Fitting a nanobody to a Paenibacillus adenylation domain-containing protein

This site posed a problem of mixed chemistry: its strands carried aromatic and aliphatic side chains close to charged ones, so a binder had to cover greasy surface without burying polar groups unpaired. The target was an amino acid adenylation domain-containing protein from Paenibacillus, possibly just one domain of it, and the binder was a nanobody. All structures and binding outcomes here were computed, and none was measured.

Target sequence: DGSIEYLGRIDHQVKIRGYRIELGEVEAQLLTVDGIQKAVVTAWENEDGHKDLCAYIVASESMSLPELRNALQPKLPDYMIPTYVVQLDRFP

Starting nanobody: QVQLVESGGGLVQPGGSLRLSCAASGFTLSEYFASWVRQAPGEGFEWVSSINSSGSTDDGDSAKGRFTTSRDDAKNTLYLQMSNLQPEDTGVYYCATVDLSSRSSGEASWGQGTQVTVSS

Numbering runs sequentially along each chain, not by an antibody scheme. In the starting model, the binder's framework residues Phe45, Trp47, Tyr94 and Trp110 covered a largely hydrophobic patch. CDR1 and CDR3 met the target's Trp44, while CDR2 hydrogen-bonded to the backbone on either side of it. This design began as the current lead.

The first variant was Asp58Lys in CDR2, and its predicted effect was negative. The aspartate had formed a salt bridge with the target's Lys51 and a hydrogen bond to the backbone of its Glu45, despite that glutamate's like charge. The variant could not be placed reliably, perhaps because lysine replaced attraction to Lys51 with repulsion.

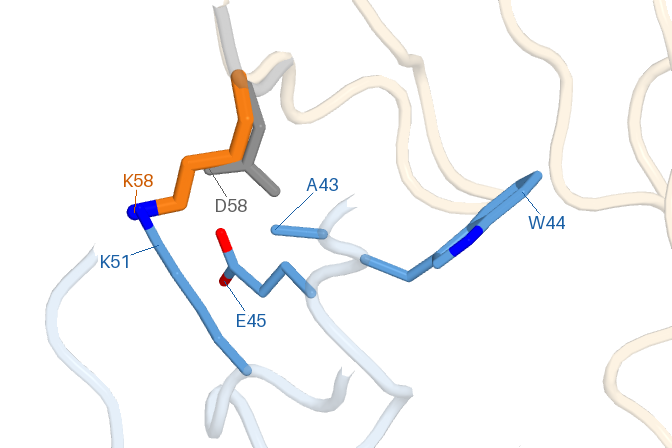
Asp58Lys laid onto the earlier design's pose, with the old side chain gray, the new one orange, and the target's Ala43, Trp44, Glu45 and Lys51 blue. In every panel, a dashed line is a polar contact in that particular model; a bond that most other predictions lack is treated as absent in the text.

Combining Ala34Pro and Ser35Ala in CDR1 with Ser50Arg and Asp58Ile in CDR2 had a strongly negative predicted effect. The binder's Ala34 and Ser35 had lain by the target's Trp44, and its Ser50 had hydrogen-bonded to the backbone of the target's Ala43. No dependable pose emerged. Proline may have distorted the backbone, or arginine crowded the interface, but no swap could be blamed individually.

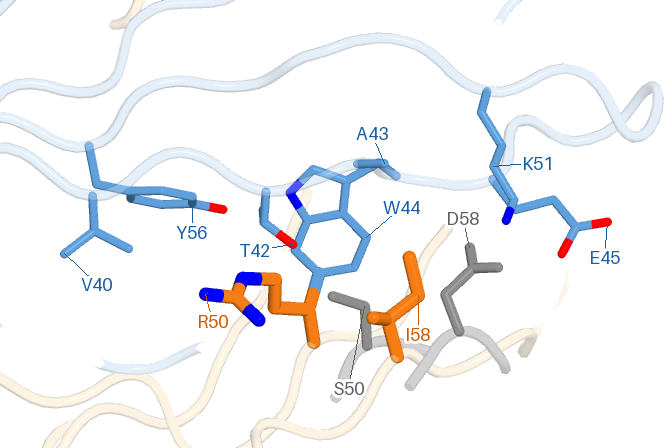
Asp58Ile and Ser50Arg, with target residues including Thr42, Ala43, Trp44, Glu45 and Lys51.

For Ser53Tyr, also in CDR2, the predicted effect was negative. The serine had only grazed the target's Glu47, and the variant's placement was uncertain. A large ring may have fitted poorly beside that loop, though so faint a contact explained little.

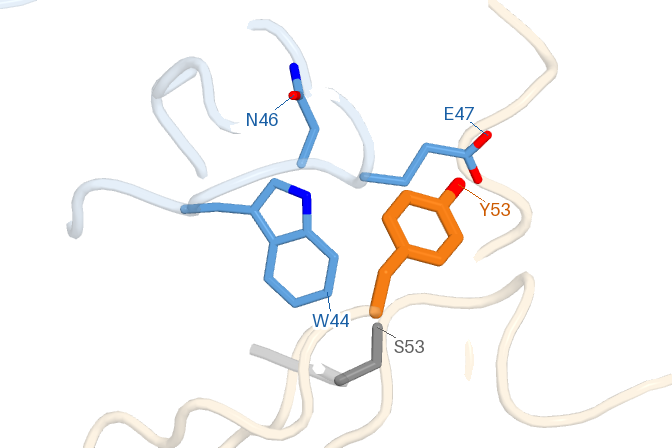
Ser53Tyr with the target's Trp44, Asn46 and Glu47.

Asp58Tyr had a large positive predicted effect and became the current lead. The salt bridge disappeared, but tyrosine lay against the target's Val14, Ala43, Trp44 and Lys51 and hydrogen-bonded to the backbone of its Lys15. The binder's Ser53 and Ser54 also gained hydrogen bonds to the target's Glu47. A broad, neutral ring apparently suited this spot better than a short acid, covering nonpolar surface without placing a negative charge beside the target's Glu45.

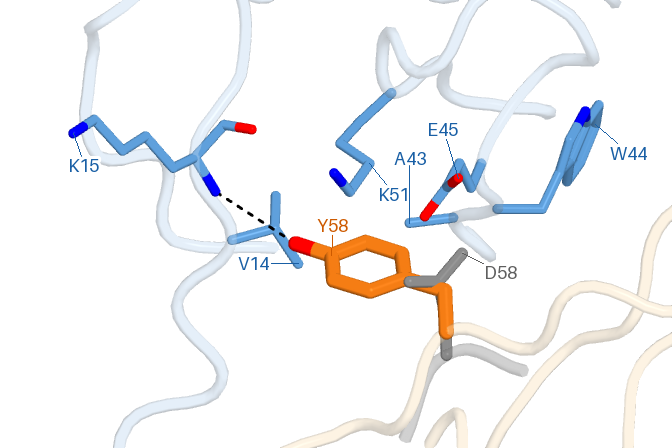
Asp58Tyr with the target's Val14, Lys15, Ala43, Trp44, Glu45 and Lys51.

With Ser54Pro and Tyr58Lys together in CDR2, the predicted effect was sharply negative, and no trustworthy pose was found. The binder's Ser54 had hydrogen-bonded to the target's Glu47 through both backbone and side chain, and proline has neither an amide hydrogen nor a hydroxyl. Lysine meanwhile removed the ring and brought positive charge near the target's Lys51. Either could have been responsible.

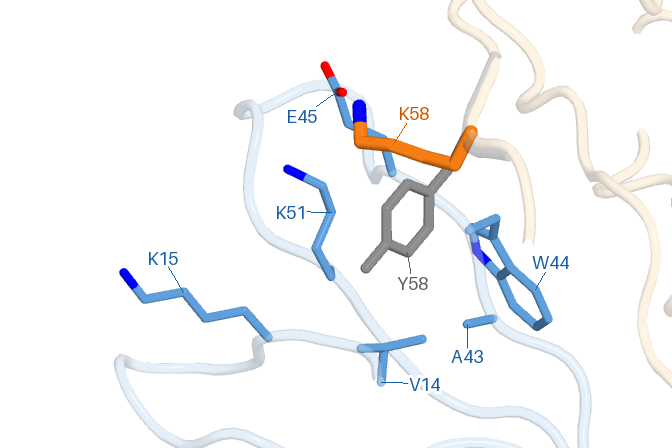
Tyr58Lys laid onto the earlier design's pose, with target residues including Ala43, Trp44, Glu45 and Lys51.

Thr97Leu, at the base of CDR3, produced a large negative predicted effect. The threonine's backbone had hydrogen-bonded to the target's Tyr56, while the variant had no reliable placement. Leucine has the same backbone groups, so that bond alone did not explain the result; the bulkier side chain may have shifted the loop.

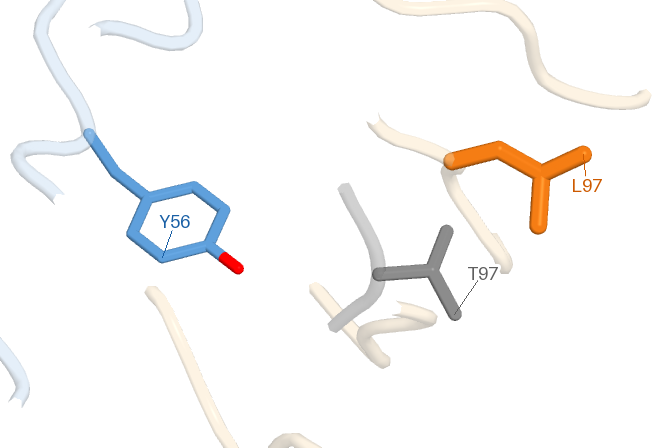
Thr97Leu with the target's Tyr56.

The predicted effect of Phe33Ala in CDR1 was positive, making it the current lead. Phenylalanine had touched the target's Trp44 and Tyr84. Alanine kept only the Trp44 contact, but the binder's Leu100 now reached that tryptophan too. The gain came despite the binder's Ser53 losing its hydrogen bonds to the target's Glu47, and the binder's Trp47 leaving the target's Val14. Removing the ring plausibly gave CDR3 room to settle around Trp44.

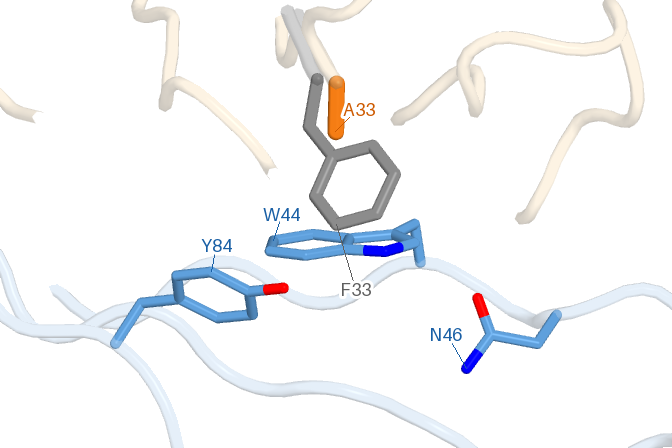
Phe33Ala with the target's Trp44, Asn46 and Tyr84.

Pairing Tyr58Asn with Glu107Leu in CDR3 gave a strongly negative predicted effect. Tyrosine had spanned the target's Ala43, Trp44, Glu45 and Lys51, whereas asparagine reached only Lys51. The binder's residue 107 had no persistent contact in either form. The lost aromatic coverage was the visible explanation, although this pair could not separate the two swaps.

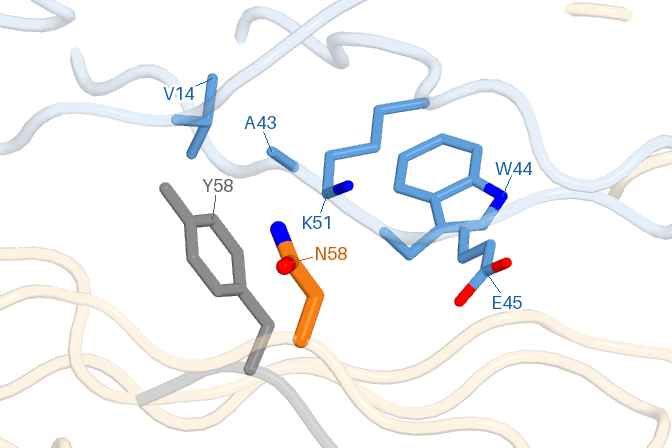
Tyr58Asn with the target's Val14, Ala43, Trp44, Glu45 and Lys51.

Ser35Thr in CDR1 with Leu100Val in CDR3 came out negative in the prediction. The serine had rested against the target's Thr42, while threonine met its Tyr56 instead. Valine retained leucine's contacts with the target's Trp44 and Tyr84, but the binder's Val98 lost touch with Trp44. Threonine's extra methyl may have disturbed a close fit, though both swaps remained suspects.

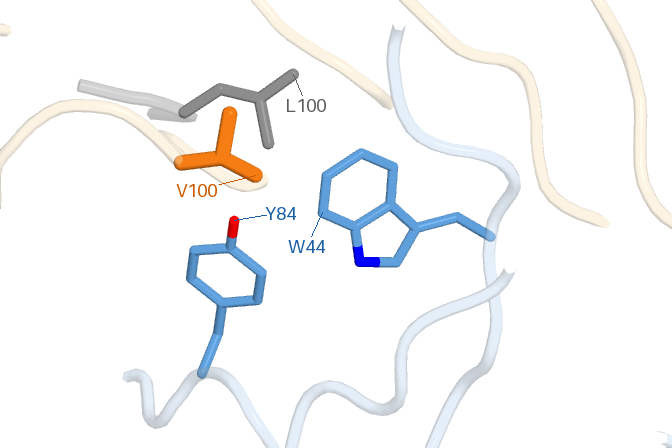
Leu100Val with the target's Trp44 and Tyr84.

Ser105Asn in CDR3 left the prediction essentially unchanged, so the current lead stayed. Serine had brushed the target's Val86, and asparagine hydrogen-bonded to the backbone of its Met63. A bond at the rim may do little more than replace one made to water.

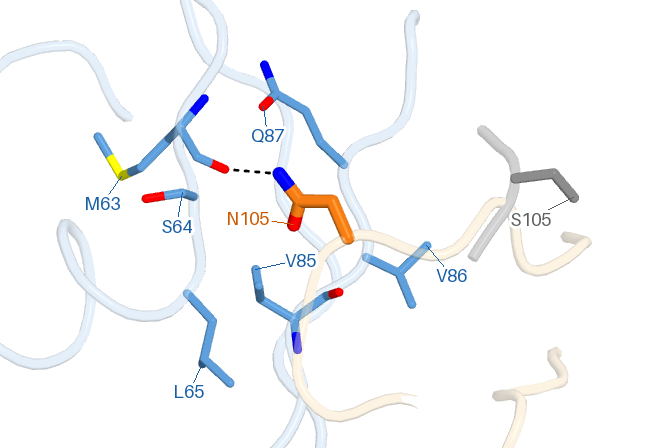
Ser105Asn, with the old binder laid onto the new pose, near target residues including Met63, Leu65 and Val86.

The predicted effect of Tyr32Arg, Tyr58Asp, Arg103Tyr and Ser104Pro, spread across all three CDRs, was heavily negative. Aspartate restored the salt bridge to the target's Lys51 and the bond to its Glu45 backbone, but also the like-charge pairing, and it did not cover the target's Ala43. The binder's new Tyr103 met the target's Leu65 and Tyr84, where arginine had made no lasting contact, while binder positions 32 and 104 made little contact before or after. The result fitted the earlier preference for tyrosine at 58 without isolating it.

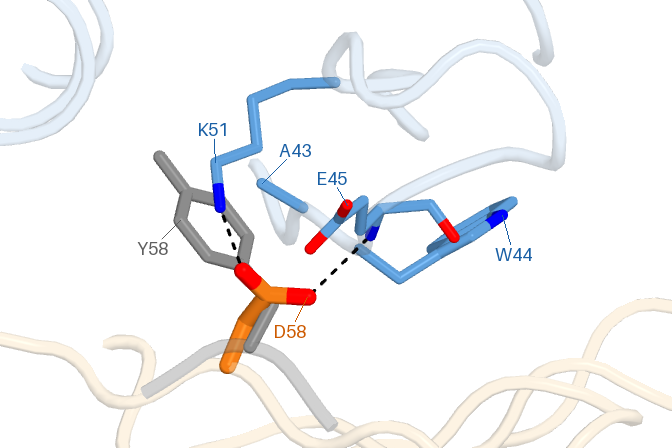
Tyr58Asp with the target's Ala43, Trp44, Glu45 and Lys51.

Ser54Arg in CDR2 plus Val98Arg in CDR3 had a negative predicted effect. The binder's Arg54 lay against the target's Glu47, which serine had only skimmed, but formed no salt bridge. Its Arg98 kept valine's contacts with the target's Trp44, Cys54 and Tyr84, while its Leu100 lost both aromatic partners. A long, charged side chain may have displaced its neighbor from this hydrophobic cluster, though it was not tested alone.

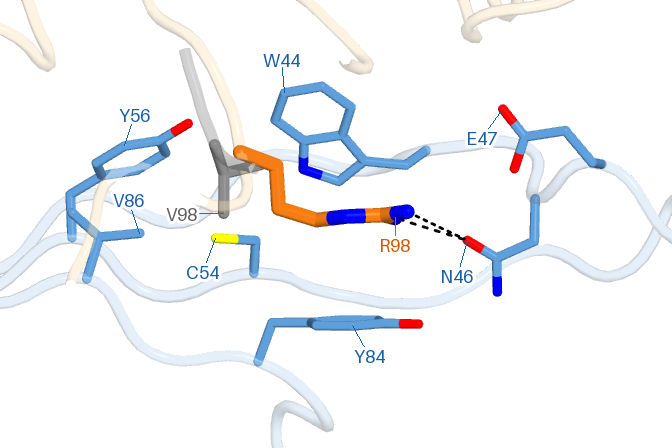
Val98Arg with target residues including Trp44, Cys54, Tyr56, Tyr84 and Val86.

For Glu107Leu on its own, the predicted effect was negative. Neither side chain held a contact with the target, and the binder even gained contacts elsewhere, including with the target's Val14, so the interface did not explain the loss. This swap could therefore have caused part of the larger drop seen when it accompanied Tyr58Asn.

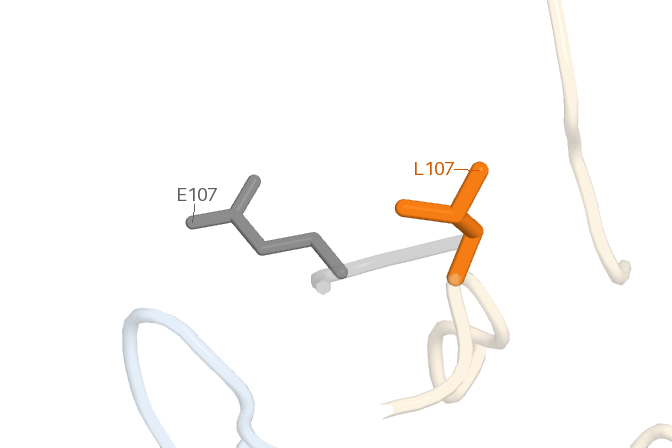
Glu107Leu, with the old binder laid onto the new pose and no target residue near enough to draw.

Ser35Arg had a large negative predicted effect. The serine had sat directly against the target's Thr42, and the arginine variant could not be positioned with confidence. There was probably too little room for so long a side chain, consistent with the suspicion about threonine here.

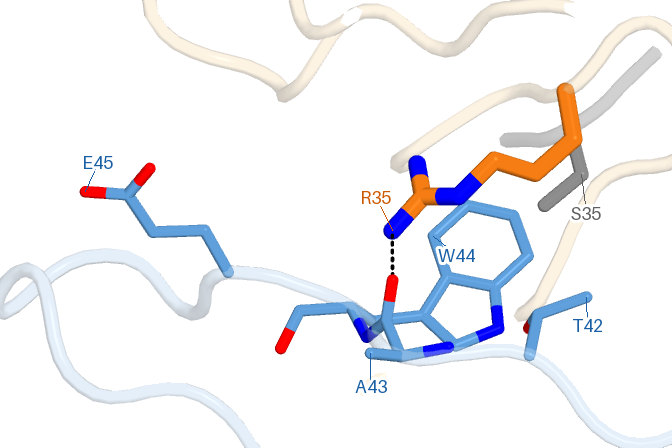
Ser35Arg with the target's Thr42, Ala43, Trp44 and Glu45.

Leu100Val with Ala108Gly, both in CDR3, gave a positive predicted effect and became the current lead. Valine again preserved the contacts with the target's Trp44 and Tyr84, and glycine came lightly against its Val86, where alanine had held no contact. Glycine's flexibility may have eased the loop's fit. Credit could not be divided, but valine's presence in this gain made Ser35Thr the likelier cause of the earlier pair's loss.

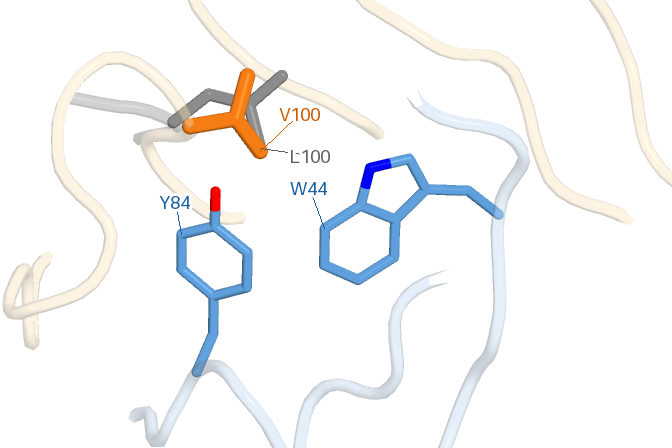
Leu100Val with the target's Trp44 and Tyr84.

When Asn52Ala and Ser54Asp in CDR2 were combined with Ala96Ser and Glu107Lys in CDR3, the predicted effect was positive, and all four were kept. The binder's Ala52 traded a hydrogen bond to the backbone of the target's Glu45 for contact with its Trp44. The binder's Ser54 had bonded to the target's Glu47; Asp54 bonded to that residue's backbone despite the like charge, as the binder's Ser56 now did too. The binder's Ser96 stayed against the target's Tyr56 and added a hydrogen bond to it, while its Lys107, like the glutamate, only brushed the target's Val86. The binder's Ser35 lost a hydrogen bond to the target's Thr42. Better packing and new polar bonds may both have helped, but no swap was isolated.

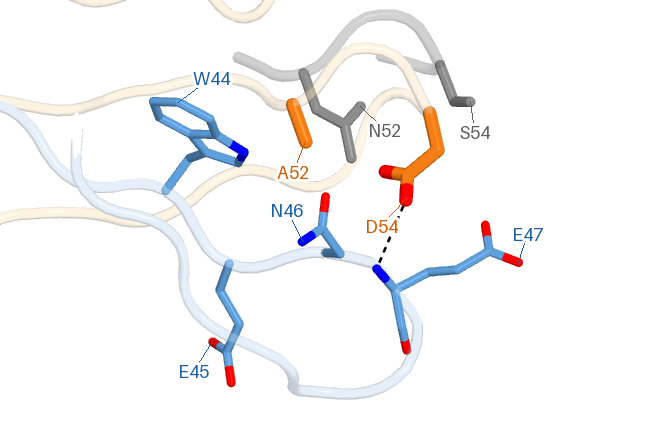
Asn52Ala and Ser54Asp with the target's Trp44, Glu45, Asn46 and Glu47.

That variant was the best overall, with a confidently modelled interface and a large predicted improvement over the start. It carried Phe33Ala, Asn52Ala, Ser54Asp, Asp58Tyr, Ala96Ser, Leu100Val, Glu107Lys and Ala108Gly.

Final nanobody: QVQLVESGGGLVQPGGSLRLSCAASGFTLSEYAASWVRQAPGEGFEWVSSIASDGSTYDGDSAKGRFTTSRDDAKNTLYLQMSNLQPEDTGVYYCSTVDVSSRSSGKGSWGQGTQVTVSS

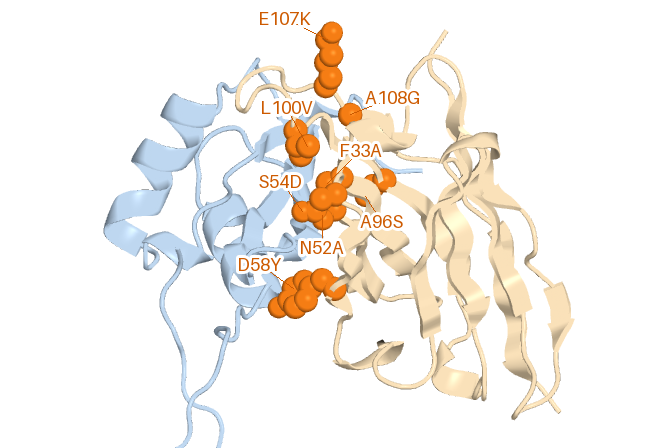
The whole final complex, with the target pale blue, the binder pale orange and side chains differing from the start as orange spheres.

Overall, the predictions favored a close, mostly nonpolar fit around the target's Trp44. The best-supported choices on the binder were tyrosine at 58 and a small residue at 33, with Ala52, Val98 and Val100 completing the enclosure. The framework aromatics Phe45, Trp47, Tyr94 and Trp110, never varied, covered the patch that included the target's Leu23, Val40, Leu88, Phe91 and Pro92. Small polar binder residues supplied the hydrogen bonds: Ser50, Asp54 and Ser56 to the target's backbone, and Ser96 and the backbone of Thr97 to its Tyr56.

The predictions disfavored charge at binder position 58, bulk at 35, 53 and 97, and leucine at 107. Prolines and arginines at 50 or 98 also warranted caution, though they appeared only in combinations. An added hydrogen bond or salt bridge did not reliably help; the favored side chains were those whose size and shape appeared to fit the surface.